# A Minibinder Against a Paenibacillus UspA Domain-Containing Protein

Target sequence: MNTESIMVCVYYGPTGERLIKRGIRLSQLLNCPLYVLRVDTVPDEELDMDEVRYVSVWKKMVEEAGGEFINKECKDRKIADAIIKVAEEKKITQLVLGQSGQTLWQQMTKGSLVNNLLNRVGAIDIHIVAVKRSVDQLEETHEQGVKAYLVRSGDTFHLSEAPEGKDVREGVFFKDLHTEFECGLFKMEVEGSYIYAKINRGKVTDSSVITGKVKK

Starting binder, 64 residues: MSKKLYEFIIKLYSIIDKSYDEFEKRSDDDIYFTITPFKDNGQLKRRFRVYDDDDSLLNVYEQQ

Predicted structure:
Amino acid sequence: MNTESIMVCVYYGPTGERLIKRGIRLSQLLNCPLYVLRVDTVPDEELDMDEVRYVSVWKKMVEEAGGEFINKECKDRKIADAIIKVAEEKKITQLVLGQSGQTLWQQMTKGSLVNNLLNRVGAIDIHIVAVKRSVDQLEETHEQGVKAYLVRSGDTFHLSEAPEGKDVREGVFFKDLHTEFECGLFKMEVEGSYIYAKINRGKVTDSSVITGKVKK
Amino acid sequence: MSKKLYEFIIKLYSIIDKSYDEFEKRSDDDIYFTITPFKDNGQLKRRFRVYDDDDSLLNVYEQQ
């Protein structure tokens, strides 16, 4: 009888597939149960379409691997409590977490997730899957990038195939996988560094990312 | 949280930041970290390891 049990925690954007793949690999290597826990800190009605598509893909991957997908609402944002409770119920021995170099890591440290887990669990192995901040992360969650432009329209910017219009910005558009809409990330170079702007249905969702400081 | 655990966590974050800086320079694939418990003279301690995606050990730090 195998005493190992794997739990993968997915609670952030597009990196969930990479985490689940690691959990599947561990489960196969150890010949043990796999659980995938989604900790939902945002009400479903507030999820954008990218997040809804990611969850659908995650559920399919887990089902195909013979694992159990568990969804837990966590409206009080006590993510560590939710993780620990399920880990105790399922007798988890291997916990897989994700971290991006920007958004995911920042959210984890603000909530003290790793601190909470380390302070409250003793015998569990923790795996933190880190992904680069670079464009290579995008190949797992987005289509191959294509040359594109952002063109100003009023107070916002719109995705365009041509460099014609006001305030044109050249870059690379990485469309989200599993969607027919023009949703994804627009990568552009600014003063020798790269920035990413989120695109939703052809529009930039936060124009301040493009313009930098806006004097109000 | 105990003082020793706090010091381990601070060191862990420092190593994570350095690991990201090194990998962003090299264009290598992703890295992962493990935190594993072990006992030393009856005390629970933790070992932090950094691996590349081919499971090569890049760094290790033991508590205390």
């Amino acid at each position: 009888m195998n005493t190992e049990s794997i739990m993968v925690c997915v609670y952030y954007g597009p990196t969930g597939e990479r985490l689940i793949k690691r959990g599947i690999r561990l489960s196969q290597l150890l010949n043990c149960p796999l659980y995938v826990l989604r900790v939902d800190t945002v009400p479903d009605e507030e999820l954008d379409m990218d997040e809804v598509r990611y969850v659908s893909v995650w559920k399919k991957m887990v089902e195909e691997a013979g694992g159990e997908f568990i969804n837990k609402e966590c409206k009080d944002r006590k993510i560590a409590d939710a993780i620990i409770k399920v880990a105790e119920e399922k007798k988890i021995t291997q916990l897989v977490l994700g971290q991006s170099g920007q958004t995911l890591w920042q959210q984890m440290t603000k909530g003290s997730l790793v601190n909470n887990l380390l302070n409250r669990v003793g015998a569990i192995d923790i795996h933190i899957v880190a992904v680069k901040r670079s464009v290579d992360q995008l190949e797992e969650t987005h289509e191959q990038g294509v040359k594109a432009y952002l063109v100003r329209s009023g107070d916002t910017f719109h995705l365009s195939e041509a460099p014609e219009g006001k305030d044109v910005r050249e870059g690379v558009f990485f469309k989200d996988l599993h969607t027919e809409f023009e949703c994804g990330l627009f990568k552009m170079e600014v003063e020798g560094s790269y920035i990413y702007a989120k695109i939703n249905r052809g529009k930039v969702t936060d124009s301040s990312v493009i313009t930098g400081k806006v004097k109000k | 949280m105990s003082k020793k655990l706090y010091e381990f966590i601070i060191k862990l974050y420092s190593i994570i930041d350095k690991s990201y800086d090194e990998f962003e320079k090299r264009s290598d694939d992703d890295i992962y970290f493990t935190i594993t418990p072990f006992k030393d003279n009856g005390q629970l301690k933790r070992r932090f390891r950094v691996y590349d995606d081919d499971d090569s050990l890049l760094n290790v730090y033991e508590q205390q």

The site comprised a target strand from Asp125 to Ala130, its flanking loops, and helices bearing Arg18, Arg22, Asn115 and Leu118. The binder paired its first strand with the target's and laid a helix alongside. All structures and outcomes were computed, not measured in an assay. Each design was compared with its parent, the best design up to that point.

## The paired strands and their surroundings

The prediction for M1T/I31L was impaired binding, and the parent stayed. Binder Met1 had rested on target Asn115, whereas Thr1 found no steady partner. Leu31 kept the strand's backbone hydrogen bond to target Ala130.

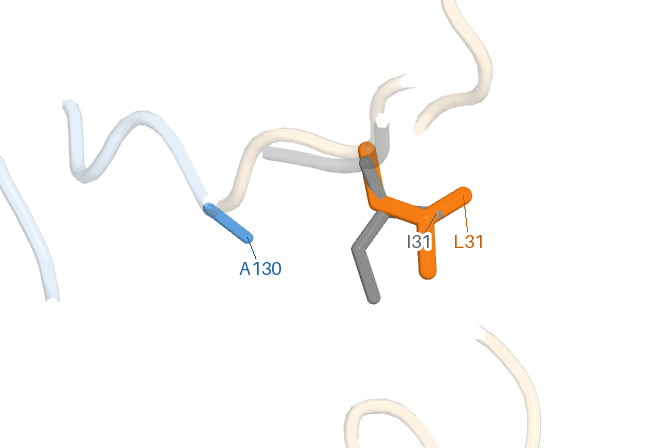
I31L beside target Ala130, with the old side chain gray, the new one orange and the target blue. Only one of the repeated predictions is pictured each time, with dashes for its possible hydrogen bonds; the text follows the consensus of the predictions, so the two can differ.

Consider I35Y/R46S: predicted affinity fell far below the parent's. Binder Ile35 and Arg46 had both lain against target Leu118, with Arg46 also hydrogen-bonding to the backbone of target Leu118 and Val121. The variant could not be placed reliably, so crowding by tyrosine and loss of arginine's bonds remained conjectures.

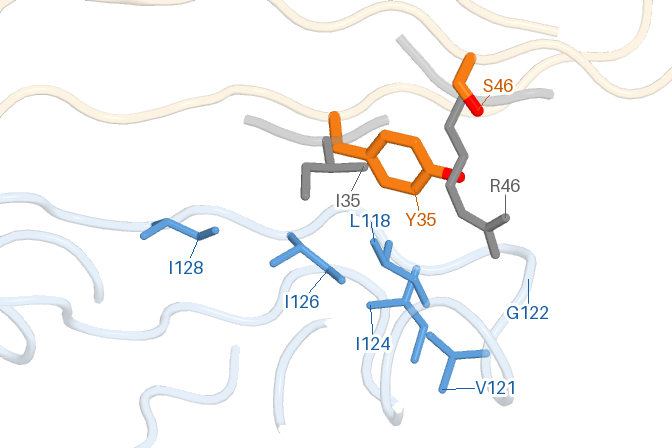
I35Y/R46S laid onto the parent's pose, near target Leu118, Val121 and Ile126.

Compared with the parent, E24F/Y32I showed a gain in predicted affinity and was carried forward. On the binder helix, Phe24 traded glutamate's hydrogen bond to the target Arg133 backbone for packing on target Val131 and Lys132. On the strand, Ile32 kept target Arg22 and added Val129. Either new nonpolar contact could have helped.

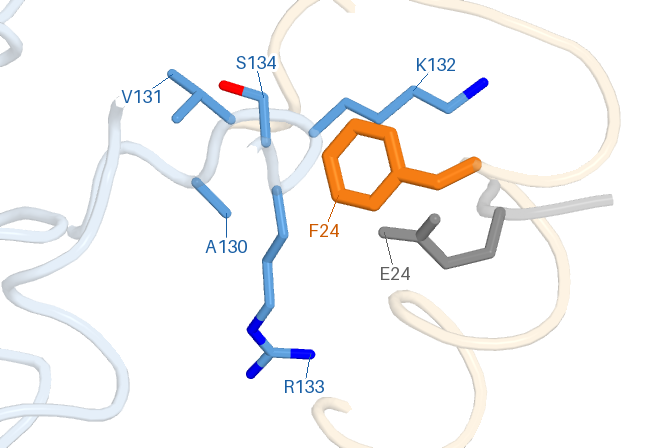
E24F beside target Val131, Lys132 and Arg133.

The D30G/I35V variant's affinity was predicted to sink far below the new parent's. Gly30 lost the binder loop's salt bridge to target Arg18, while Val35 still met target Leu118 and Ile126. A floppier loop, the missing charge or a smaller strand side chain might each have contributed.

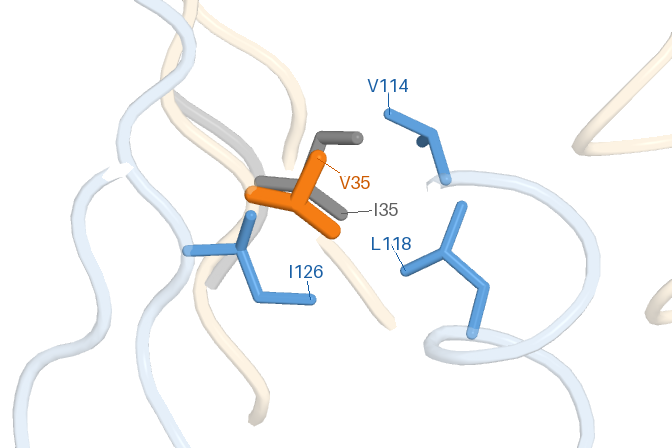
I35V among target Val114, Leu118 and Ile126.

The modelled grip of F33L loosened sharply. Binder Phe33 had spanned target Ile128 and Ala130; leucine kept the backbone pairing but reached only Ile128. The broad ring apparently covered this nonpolar patch better.

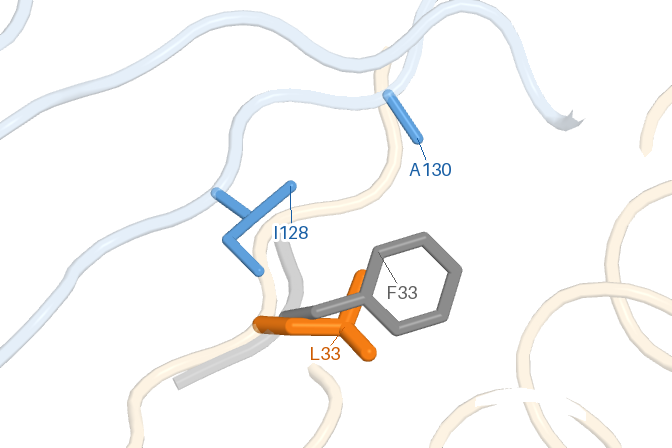
F33L against target Ile128 and Ala130.

For D28E/F33L, the prediction was greatly impaired binding. Leu33 again missed target Ala130, and Glu28 only grazed target Lys132, with which aspartate had formed a salt bridge. Since F33L alone was very costly, the share of D28E was unclear.

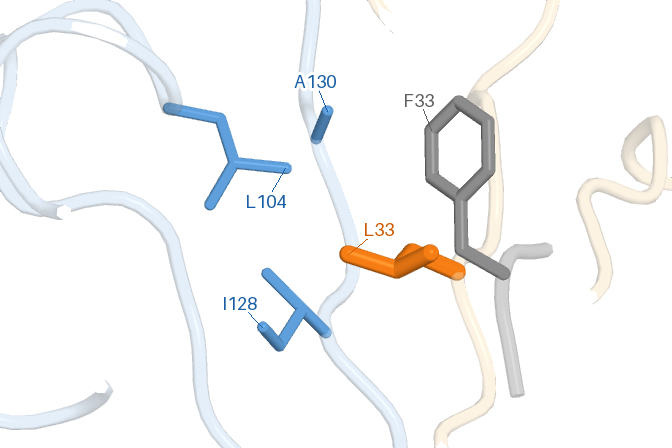
F33L with target Leu104, Ile128 and Ala130.

## The strand ends and the rim

With P37M, computed affinity was lowered greatly. Binder Pro37 had nestled against target Gly122 through Asp125. Methionine instead reached target Trp105 and Val114 in a shifted pose, and binder Ile9 left target Asn115 and Leu118. The compact proline probably helped seat the strand.

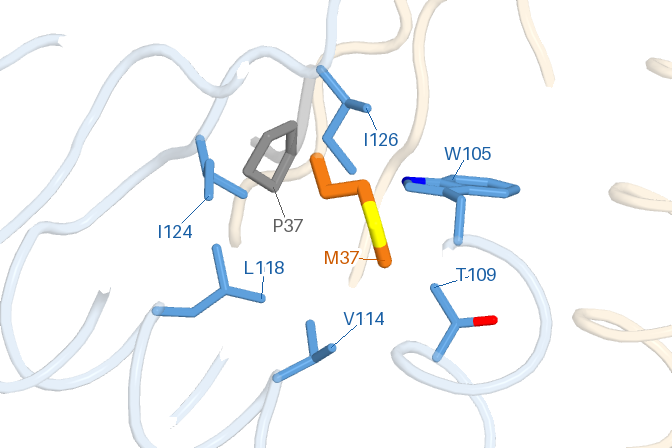
P37M near target Trp105, Val114 and Ile124, with the old binder laid onto the new pose.

Against the parent, L44R showed a loss of predicted affinity. On the binder's second strand, both side chains touched target Gly122, so the contacts did not explain the loss.

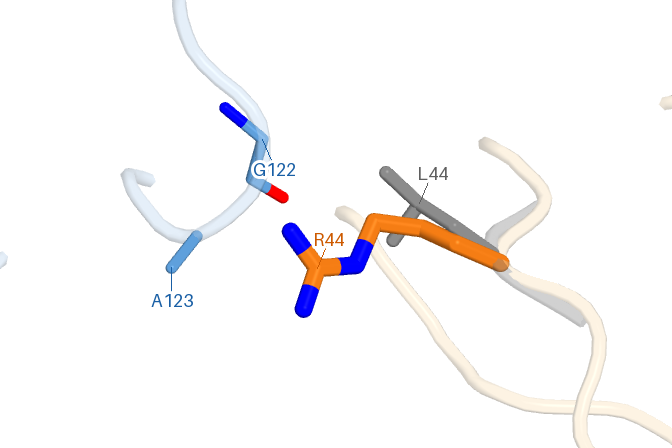
L44R beside target Gly122 and Ala123.

The D55I variant's affinity was expected to drop below the parent's. Asp55, in a binder loop, had formed a salt bridge with target Arg25. Uncharged isoleucine made no lasting contact, suggesting that the charge pair was useful.

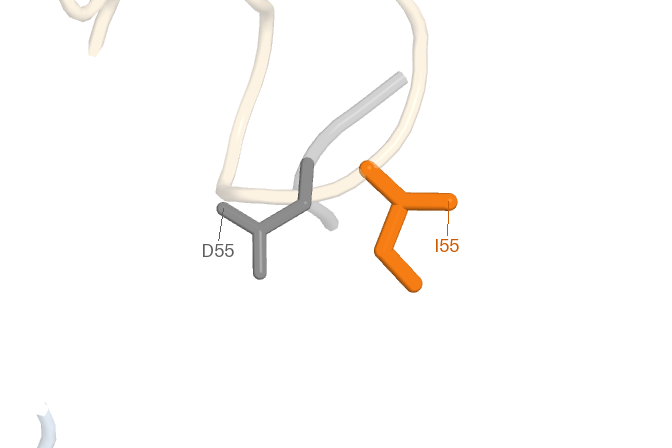
D55I, with the old binder laid onto the new pose and no target residue near enough to draw.

The predicted grip of I31L alone tightened, and this design became the parent. The backbone bond to target Ala130 was unchanged, leaving the gain unexplained. The result pointed to M1T as the liability in M1T/I31L, although that pair had a different parent.

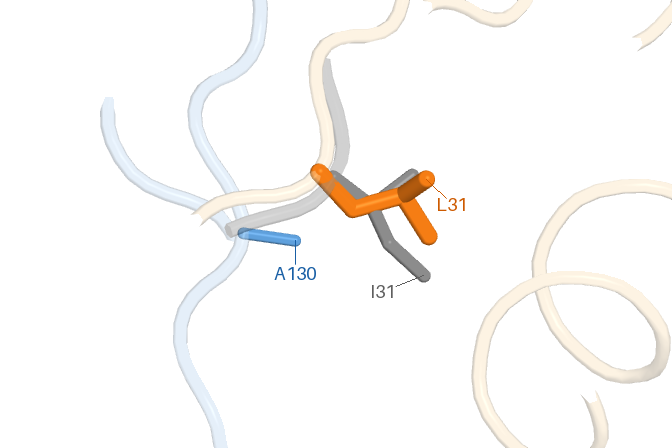
I31L next to target Ala130.

## The helix face

The computed result for Y13P/D17H was severely impaired binding. Binder Tyr13 had pressed against target Leu104, Gln107 and Val114 and hydrogen-bonded to Gln107, Ser112 and Asn115. Pro13 touched target Trp105 and Thr109 without such bonds, and His17 lost aspartate's faint contact with target Leu104. Proline, lacking an amide hydrogen, may also have disturbed the helix.

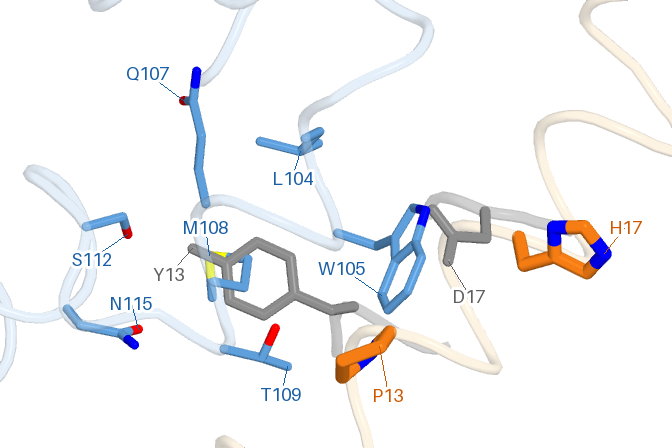
Y13P/D17H near target Leu104, Trp105, Gln107, Thr109 and Asn115.

Consider I9N/F24Y: predicted affinity was much lower than the parent's. Binder Asn9 hydrogen-bonded to target Asn115 but gave up isoleucine's nonpolar contact with Leu118. Tyr24 stayed on target Lys132 and lost Val131. Reduced packing at either position could have been responsible.

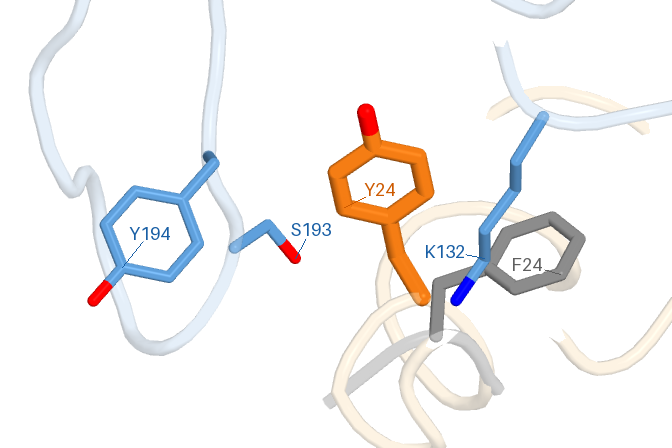
F24Y near target Lys132, Ser193 and Tyr194, with the old binder laid onto the new pose.

The binder carrying I16M/T34I gained predicted affinity and became the parent. Ile16 had only brushed target Gln99, whereas the longer, flexible methionine reached target Ile128, which binder Phe33 also covered. Ile34 lay on target His127 as threonine had, but offered more nonpolar surface. Neither mutation was tried alone.

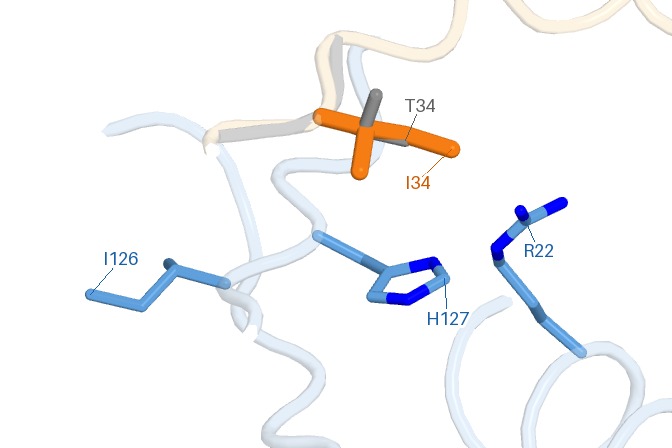
T34I beside target Arg22, Ile126 and His127.

## Around the helix-to-strand junction

The D30S/R46F variant's affinity was predicted to fall far below the parent's. Ser30 lost the salt bridge to target Arg18. Phe46, whose ring cannot donate arginine's hydrogen bonds, lay on target Trp105 and Val114. The pose shifted, taking binder Leu5 off target Leu118 and Asn119, perhaps because Arg46 had been an anchor.

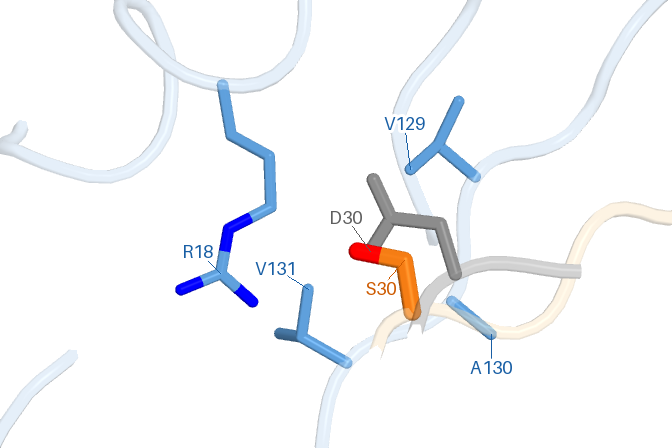
D30S with target Arg18, Val129 and Val131.

The modelled grip of S27G/I32T slackened greatly. Gly27 lost a marginal contact with target Lys132, and Thr32 kept target Arg22 but released Val129. A smaller, polar residue at 32 or a more flexible loop could have accounted for this.

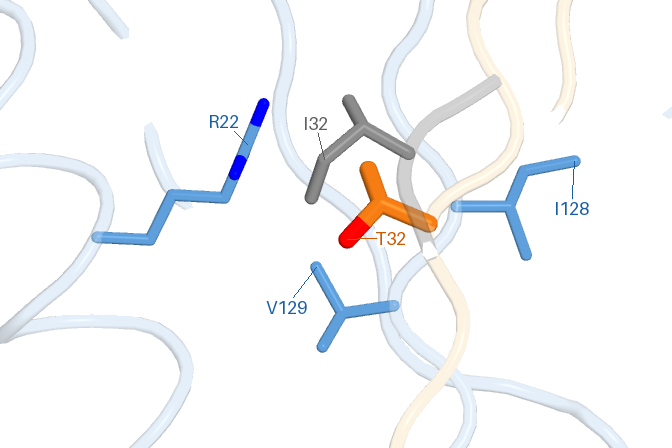
I32T near target Arg22, Ile128 and Val129.

For F33M, the prediction was much weaker binding. Met33 retained the backbone bond to target Ile128 but packed against neither Ile128 nor Ala130, and the binder moved. As with leucine, hydrophobicity alone seemed no substitute for the flat ring.

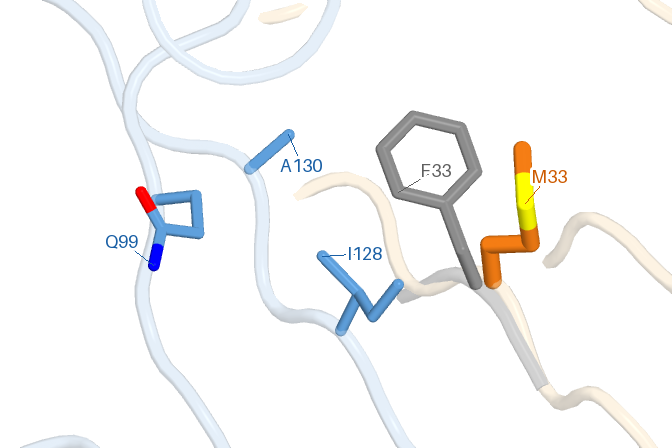
F33M with target Gln99, Ile128 and Ala130.

With D30Y/D55E, predicted affinity stayed about level, and the parent was retained. Tyr30 lay against target Arg18 in place of the salt bridge, while Glu55 preserved the charge pair with target Arg25. Packing may thus have replaced charge at position 30, an option that glycine and serine lacked.

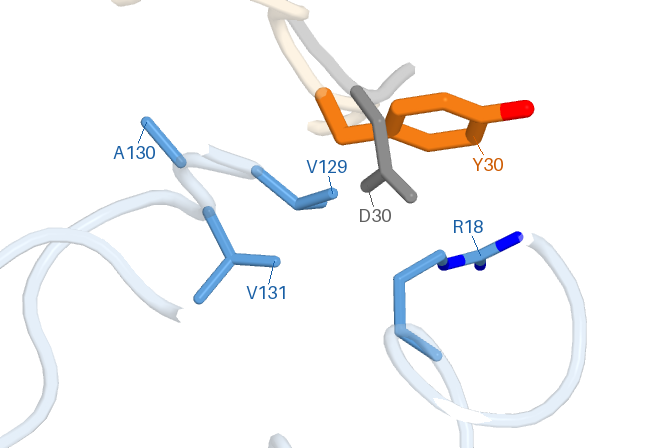
D30Y beside target Arg18, Val129 and Val131.

Relative to the parent, F24Y showed a large loss of predicted affinity. Tyr24 held target Lys132 but lost Ala130 and Val131, and binder Tyr20 lost its hydrogen bonds to the backbone of target Val131 and Arg133. The added hydroxyl apparently kept the ring from settling as phenylalanine had.

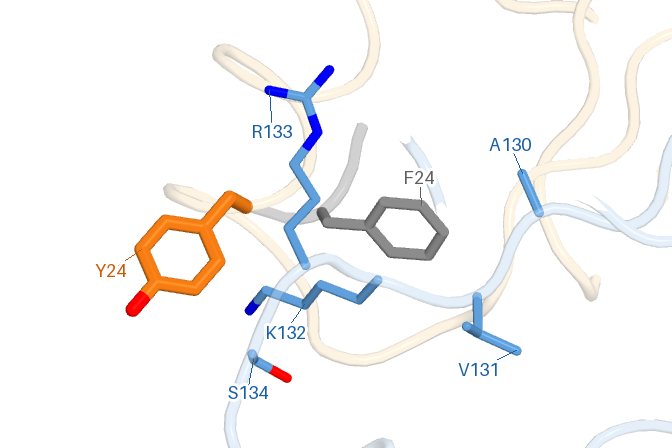
F24Y among target Ala130, Val131, Lys132 and Arg133.

## The whole interface

The best design carried I16M/E24F/I31L/Y32I/T34I. It was predicted to bind far better than the start, and its interface was modelled with confidence.

Final sequence: MSKKLYEFIIKLYSIMDKSYDEFFKRSDDDLIFIITPFKDNGQLKRRFRVYDDDDSLLNVYEQQ

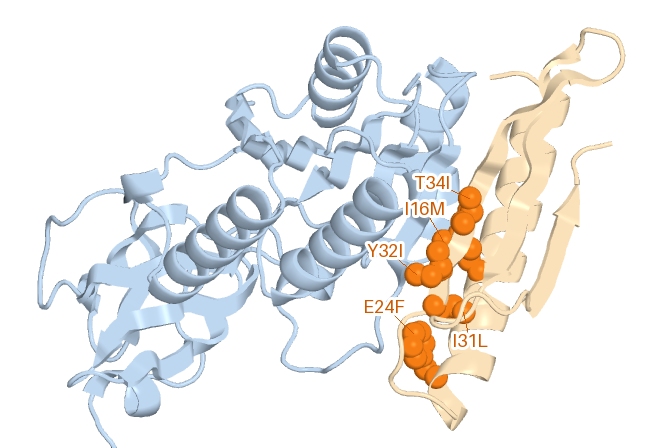
The final complex, with the target pale blue, the binder pale orange and the mutated side chains as orange spheres.

The predictions favored a binder strand paired with target Ile126, Ile128 and Ala130, carrying Leu31, the ring of Phe33 and a compact Pro37. On the helix, they favored phenylalanine at 24, and at the rim, Leu44 and an acid at 55 facing target Arg25.

Evidence from paired mutations was less specific. It supported nonpolar side chains at binder positions 9, 16, 32, 34 and 35, hydrogen bonding from Tyr13 and Arg46, and a residue at 30 able to engage target Arg18.

The changes to avoid, by these predictions, were leucine or methionine at 33, tyrosine at 24, methionine at 37, arginine at 44 and isoleucine at 55. Proline in the helix and glycine in the following loop were also suspect, though neither was tried alone.